# Fitting a minibinder to the strands and loops of a LytTR-type domain

The surface covered by this 82-residue minibinder was a patch of β-strands and adjoining loops on an HTH LytTR-type domain-containing protein from Spirosomataceae. It offered isoleucines and aromatic rings for packing, alongside aspartates, lysines and small polar residues. All structures and effects on binding were computed, not measured.

Target sequence: MHKLRKNEPNEIIYLKADSNYTIFEFTNGEKDISGFTLKHHQEKPELKGFLRVNRAYLLNPKYIDRIIKQDSTFDIRLSDGTKTKVSRRRLQTIIPRAEKYSLFG

Starting binder: DSAEEAFESVLAADPDVSLSEETREAVVKAAVRFARVLKRNGFSFFSSSGRRPFLPYLKKYGSGNYKKIKRAFLRVFRALQE

The predicted pose of the binder on its target:
Amino acid sequence: MHKLRKNEPNEIIYLKADSNYTIFEFTNGEKDISGFTLKHHQEKPELKGFLRVNRAYLLNPKYIDRIIKQDSTFDIRLSDGTKTKVSRRRLQTIIPRAEKYSLFG
Amino acid sequence: DSAEEAFESVLAADPDVSLSEETREAVVKAAVRFARVLKRNGFSFFSSSGRRPFLPYLKKYGSGNYKKIKRAFLRVFRALQE
């Protein structure tokens, strides 16, 4: 399978933490890996606006399809089909930002 | 843990490697952990990206043994791709 079409940007969909490594997922289907933690990357200016929704995921809000409130949880679906959740302790931070980006379903 | 056994076997078979038991164990654990992360996230084990996160371990444990530790890691790394 080819990557994105030539005239489409190759952008980060999300960063994922795995065993002190950080995995980058891109819109063109490519991946990269970093020896720095997700927290380290989260603090970089070029990732300003990305949403740390739980310990494992830092998301580009442009590629969040929607966030769905279900009882006490907030489920997230990304444009590539990936699913995750907002952790309870991060709800206070994430809800206002998700409203700003118009991400609720 | 066949990857751990293979890595230990490569290190043990090299007569020029003079590592303490603690250093050998730490290098093996780091290499196996990294190889597992690469495999479960769909990375090719031979790419230059796969070697960069191992660099801090090479700096920490590699004085005097840098080339041997790197060679042992690459052998295990390649074997996991086949």

Each mutant was made from the best design so far, called the parent. Substitutions were always in the binder, and target residues are labelled as such.

## Mutant 1

R to H at position 40 replaced a helix 2 arginine that formed a salt bridge with target D18 and a hydrogen bond with target S19. No effect on affinity was predicted, and the parent was kept. H40 hydrogen-bonded to target D18, while binder L38 lost contact with target I33. Keeping a polar partner for the aspartate may have been enough.

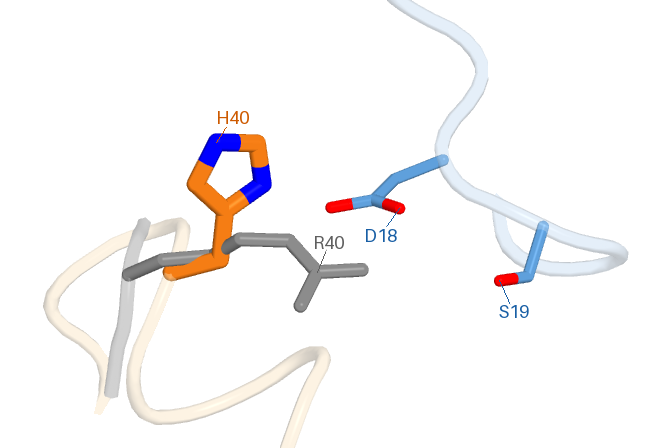
R to H at position 40, with the old side chain gray, the new one orange, and target D18 and S19 blue. These views use one predicted model apiece and draw its polar contacts as dashes; a bond that most other predictions lack is treated as absent in the text.

## Mutant 2

G to S at position 50 changed a helix 3 residue with no consistent target contact. This mutant was predicted to be the stronger binder and became the parent. Serine made no consistent contact either, so contacts did not explain the gain. Replacing a flexible glycine may have steadied the helix.

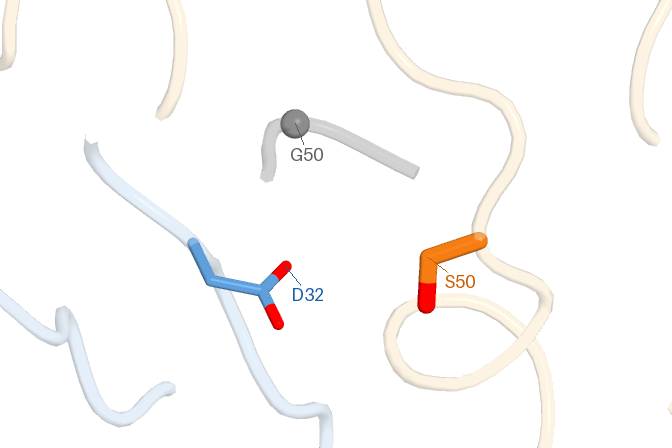
G to S at position 50 near target D32, with the old binder overlaid on the new pose.

## Mutant 3

F to Y at position 43 added a hydroxyl to a loop residue nestled against target I23, K31, D32 and I33. The modelled interface was far worse than the parent's, so F43 stayed. The mutant could not be placed reliably on the target. Possibly the site had no room or hydrogen-bond partner for the hydroxyl.

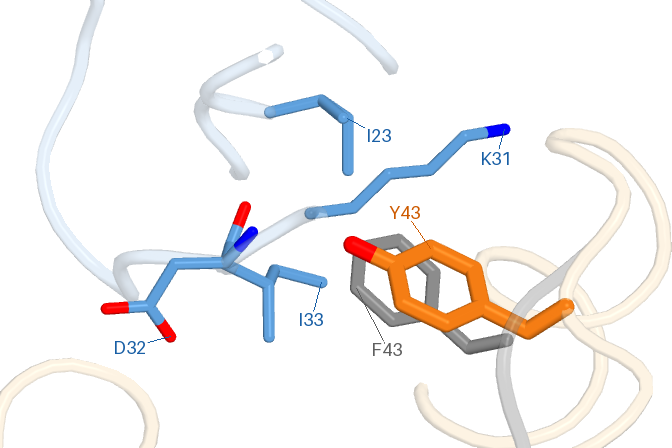
F to Y at position 43, with target I23, K31, D32 and I33.

## Mutant 4

V to K at position 37 came with P to Y at position 53. The helix 2 valine had rested against target D18 and Y21, and the helix 3 proline against target I33. Predicted binding went down sharply, and both were discarded. No dependable binding mode emerged. Either larger side chain could have crowded the interface.

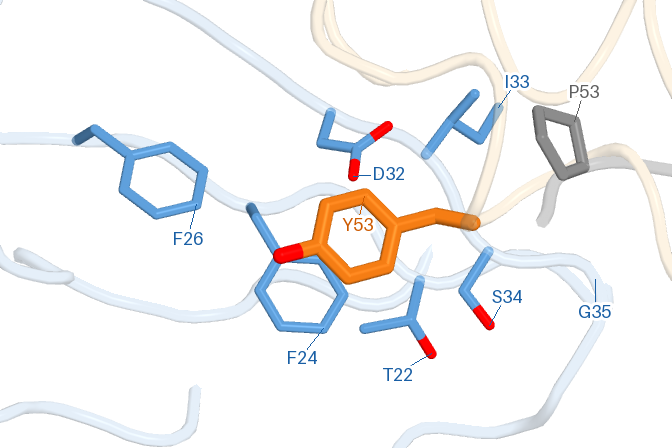
P to Y at position 53, overlaid on the earlier pose, with target residues including D32, I33, S34 and G35.

## Mutant 5

F to L at position 34 removed a helix 2 ring that touched target Y21 and I33. With leucine installed, the design was expected to be an equivalent binder, and the parent stood. L34 contacted only target Y21, suggesting that a smaller hydrophobe was sufficient in this background.

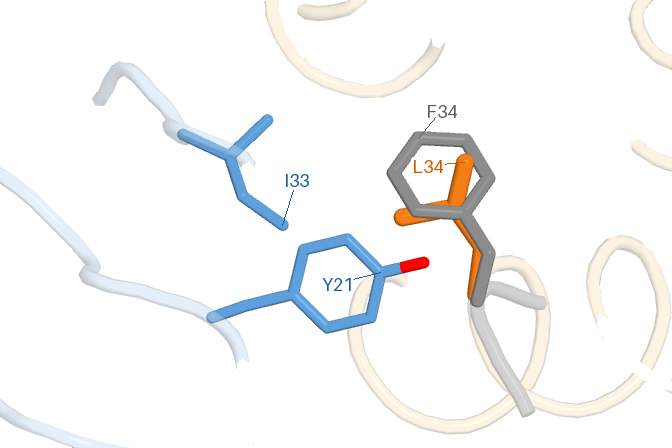
F to L at position 34, with target Y21 and I33.

## Mutant 6

F to W at position 34 enlarged that same ring beside target Y21 and I33. The predicted effect on affinity was detrimental, so F34 remained. The binder's placement became uncertain. Since leucine had been tolerated, the indole's bulk was a plausible cause.

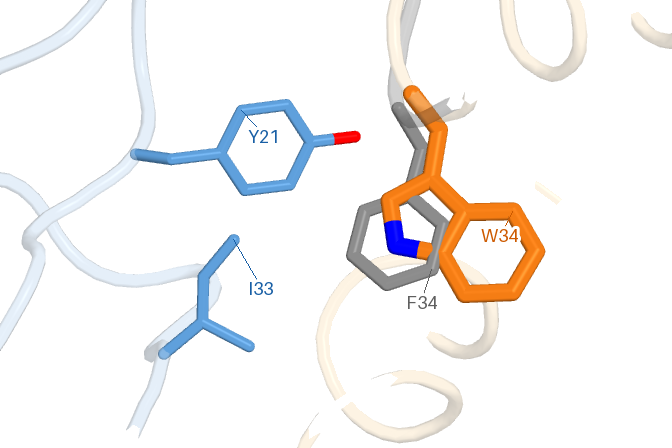
F to W at position 34, with target Y21 and I33.

## Mutant 7

P to A at position 53 was paired with K to Q at position 60, both in helix 3. The proline had touched target I33, while the lysine had no lasting contact. The mutant was modelled as the stronger binder, and both substitutions were carried forward. A53 lay against target I33 and S34, and Q60 had no regular partner at this stage. Alanine may have suited the helix and the facing strand better, though neither change was tested alone.

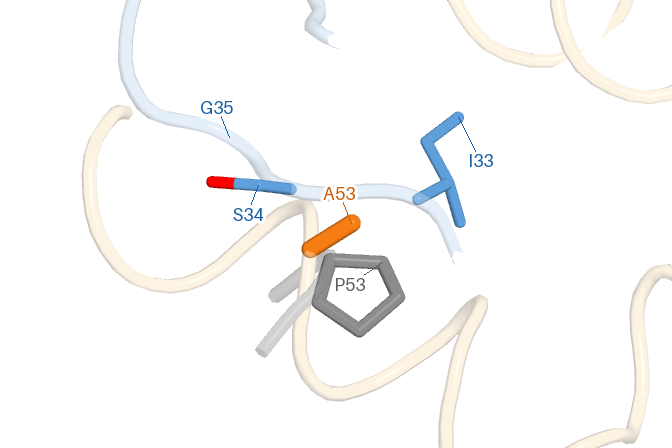
P to A at position 53, with target I33, S34 and G35.

## Mutant 8

This combined L to H at position 38, R to H at position 40 and S to M at position 49. The old residues had respectively packed against target I33, salt-bridged target D18 and hydrogen-bonded to target D32. The computed interface was much poorer than the parent's, and the set was dropped. No reliable pose was found. H40 alone had been tolerated earlier, which cast suspicion on the other two changes or the combination.

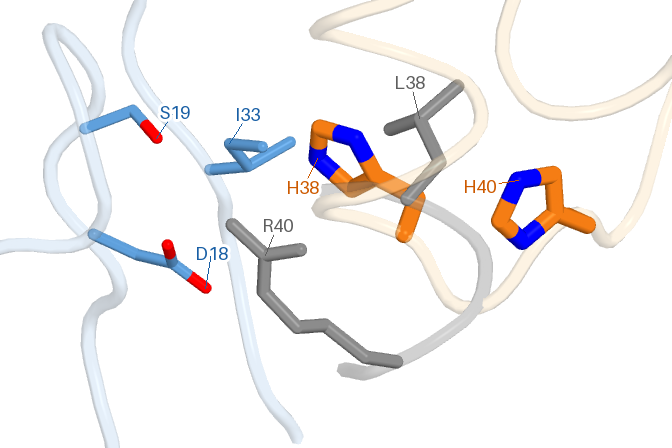
R to H at position 40 and L to H at position 38, overlaid on the earlier pose, with target D18, S19 and I33.

## Mutant 9

V to F at position 37 accompanied F to Y at position 54. The valine had contacted target D18 and Y21, and the helix 3 phenylalanine had only grazed that tyrosine. Predicted binding fell steeply, leaving the parent in place. The complex had no trustworthy arrangement. A ring at 37 might have been too large, or the hydroxyl at 54 might have disturbed the binder's own packing.

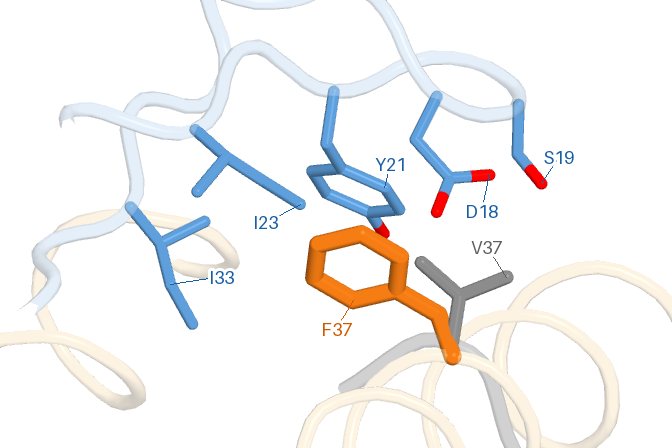
V to F at position 37, with target D18, S19, Y21, I23 and I33.

## Mutant 10

S to I at position 49 replaced the helix 3 serine that hydrogen-bonded to target D32. With isoleucine installed, the design was probably an inferior binder in the prediction, and it was not kept. I49 merely brushed target D32 and I33, apparently a poor exchange for the hydrogen bond.

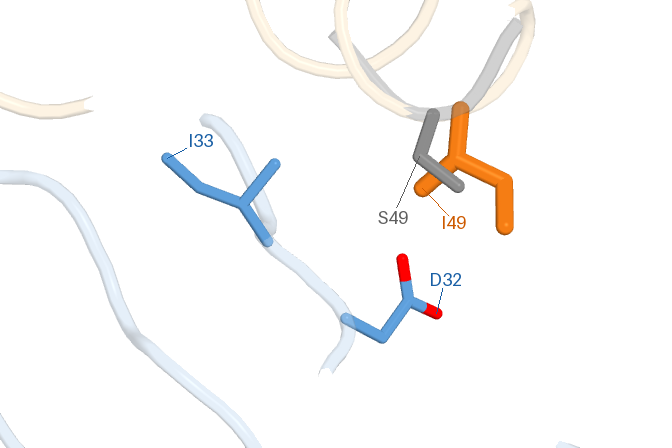
S to I at position 49, with target D32 and I33.

## Mutant 11

F to D at position 34, S to D at position 50 and F to L at position 54 came together. Binder F34 had packed against target Y21, while S50 and F54 lightly touched target I33 and Y21, respectively. The expected effect on affinity was severely detrimental, and none was retained. The binding geometry was unresolved. Lost hydrophobic packing or new negative charge near nonpolar target residues could have been responsible.

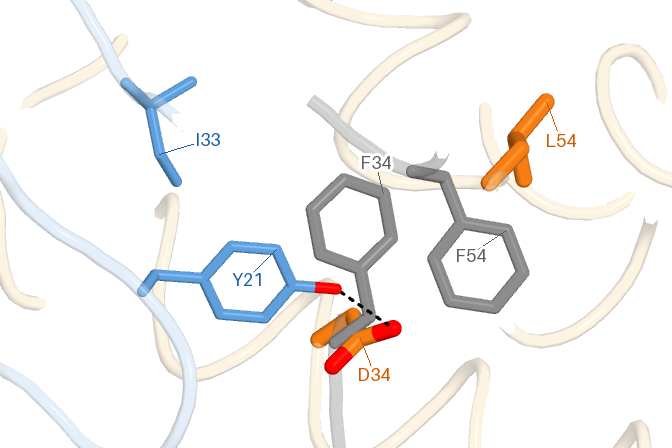
F to D at position 34 and F to L at position 54, with target Y21 and I33.

## Mutant 12

N to H at position 41 was joined by P to D at position 56. The helix 2 asparagine had hydrogen-bonded to target K16 and D18, touched target I23 and made a backbone hydrogen bond with target K31. The helix 3 proline had rested on target G35 and F36. This mutant was the stronger predicted binder and became the parent.

H41 packed against target K16 instead of hydrogen-bonding to it and kept the other interactions, while D56 retained only target F36. Elsewhere, binder F34 gained contact with target I33, and binder Y57 with target N20 and Y21. Together the substitutions may have seated both helices better.

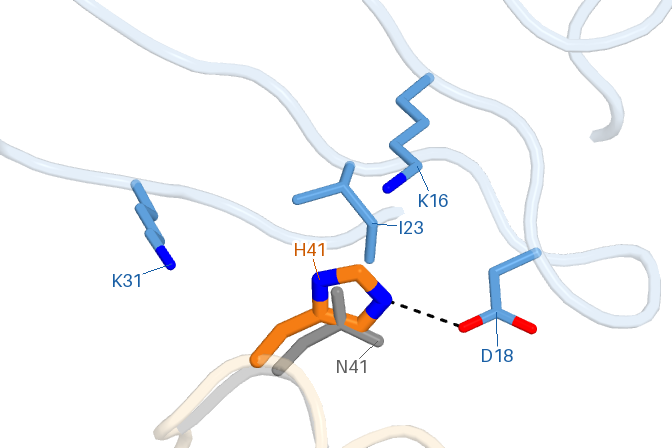
N to H at position 41, with target K16, D18, I23 and K31.

## Mutant 13

V to A at position 37 and F to L at position 54 shortened two side chains. The valine had sat against target D18 and Y21, and the phenylalanine had just reached target Y21. The modelled interface was far worse than the parent's, and the pair was rejected.

A37 kept only target Y21, and L54 had no persistent contact. Binder R40 and H41 lost their hydrogen bonds with target S19 and K31, respectively, and binder F43 lost target I23. Such scattered losses suggested a loosened binding face.

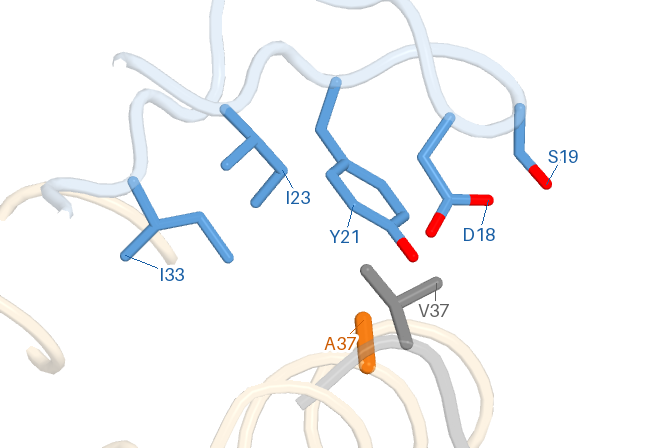
V to A at position 37, with target D18, S19, Y21, I23 and I33.

## Mutant 14

H to Q at position 41 came with A to N at position 53. The histidine had engaged target K16, D18, I23 and K31, and the alanine target I33 and S34. Computed binding dropped a long way, so the parent stayed.

Q41 kept all but target K16. N53 touched target I33 and hydrogen-bonded to its backbone, and binder S49 regained its bond to target D32. However, binder D56 lost target F36, and binder Y57 lost target N20 and Y21. The added hydrogen bonds apparently could not repay the lost packing.

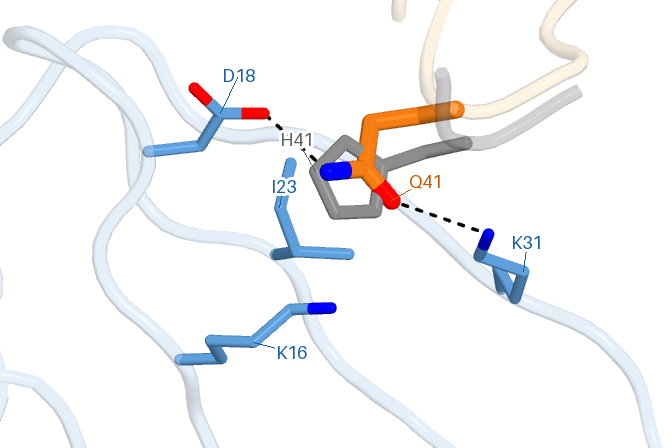
H to Q at position 41, with target K16, D18, I23 and K31.

## Mutant 15

This combined R to Q at position 33, V to A at position 37 and Y to R at position 57. In helix 2, R33 had skimmed target S19 and N20, and V37 had contacted target D18 and Y21. In helix 3, Y57 had lain against target N20 and Y21. With all three installed, the design was predicted to be a superior binder and became the parent.

Q33 packed against target S19 and Y21, while A37 only grazed target D18 and I33. R57 lay along target N20, Y21 and G35, hydrogen-bonding to the backbones of the asparagine and glycine. Binder A30 gained a backbone hydrogen bond with target Y21, although binder R40 and H41 lost their bonds to target S19 and K31. Arginine's reach and hydrogen-bond donors plausibly suited these loops, but its contribution was not isolated.

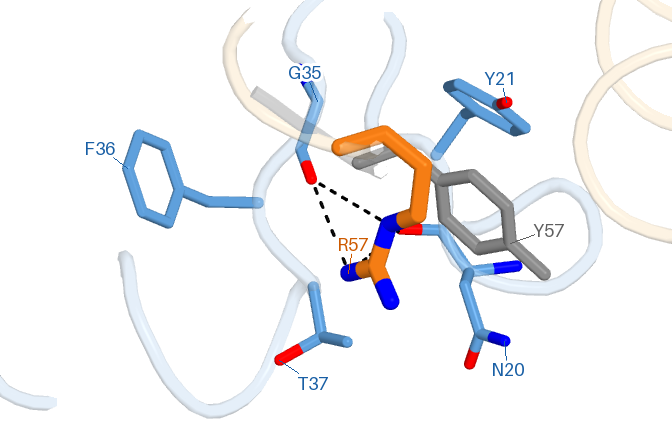
Y to R at position 57, with target N20, Y21, G35, F36 and T37.

## Mutant 16

S to A at position 9 was paired with S to I at position 49. S9, in helix 1, had no stable target contact, while S49 hydrogen-bonded to target D32. The predicted effect on affinity was detrimental, and both serines stayed. A9 remained off the interface, I49 packed against target D32, and binder H41 recovered its backbone bond with target K31. As in mutant 10, losing the aspartate's polar partner seemed the likeliest cost.

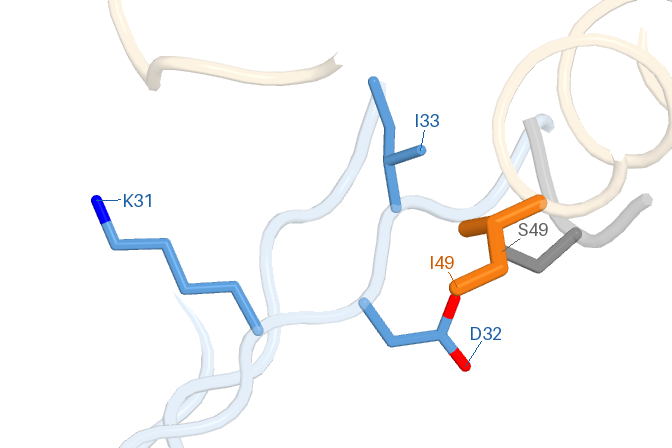
S to I at position 49, with target K31, D32 and I33.

## Mutant 17

R to Q at position 24 came with F to L at position 34 and S to I at position 49. R24, in helix 2, had no regular target partner, F34 touched target Y21 and I33, and S49 bonded to target D32. The mutant was modelled as a much weaker binder and was discarded.

Q24 made no lasting contact, L34 kept only target Y21, and I49 scarcely reached target D32 and I33. Binder Q33 gained a hydrogen bond to target N20, and binder A37 and H41 packed against target D18 and K16, respectively. Leucine at 34, tolerated earlier, may have been costlier in this parent or without the serine's bond.

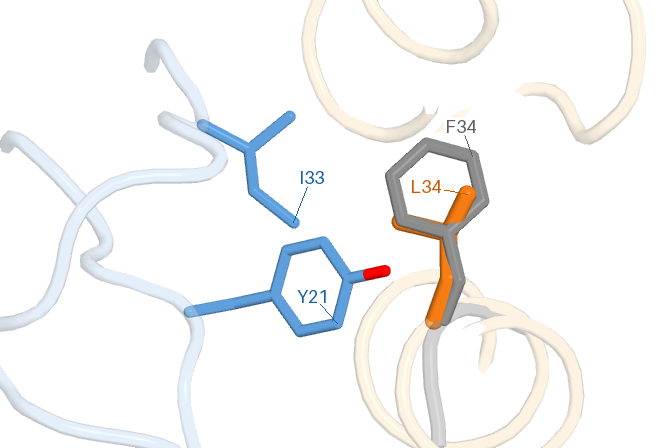
F to L at position 34, with target Y21 and I33.

## What this target wants from a binder

Mutant 15 was the best design, with a confidently modelled interface and far better predicted binding than the start. It carried the substitutions from mutants 2, 7, 12 and 15.

Final binder: DSAEEAFESVLAADPDVSLSEETREAVVKAAVQFARALKRHGFSFFSSSSRRAFLDRLKQYGSGNYKKIKRAFLRVFRALQE

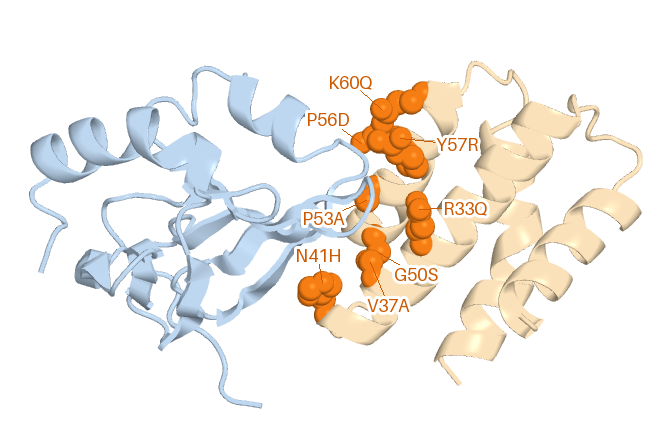
The final complex, with the target pale blue, the binder pale orange and side chains that differ from the start as orange spheres.

Over the target's strands, the predictions favored hydrophobic packing: binder F43 against target I23 and I33, F34 against target Y21 and I33, and a small A53 against target I33 and S34. They also favored polar partners for the aspartates, with binder R40 and H41 at target D18 and binder S49 at target D32. Serine was preferred to glycine at binder position 50.

Around the target's loops, the favored design used binder Q33, D56, R57 and Q60, the last ultimately hydrogen-bonding to the backbone of target G35 and touching target F36. Like H41 and A53, these arrived in combinations, so their individual value remained uncertain.

The predictions argued against tyrosine at binder position 43, tryptophan at 34 and probably isoleucine at 49. Larger residues at 37 or 53, and any replacement of F54, appeared only in combinations that fared far worse. The cautious choice was therefore to keep 37 and 53 small and preserve F54, even though it hardly touched the target.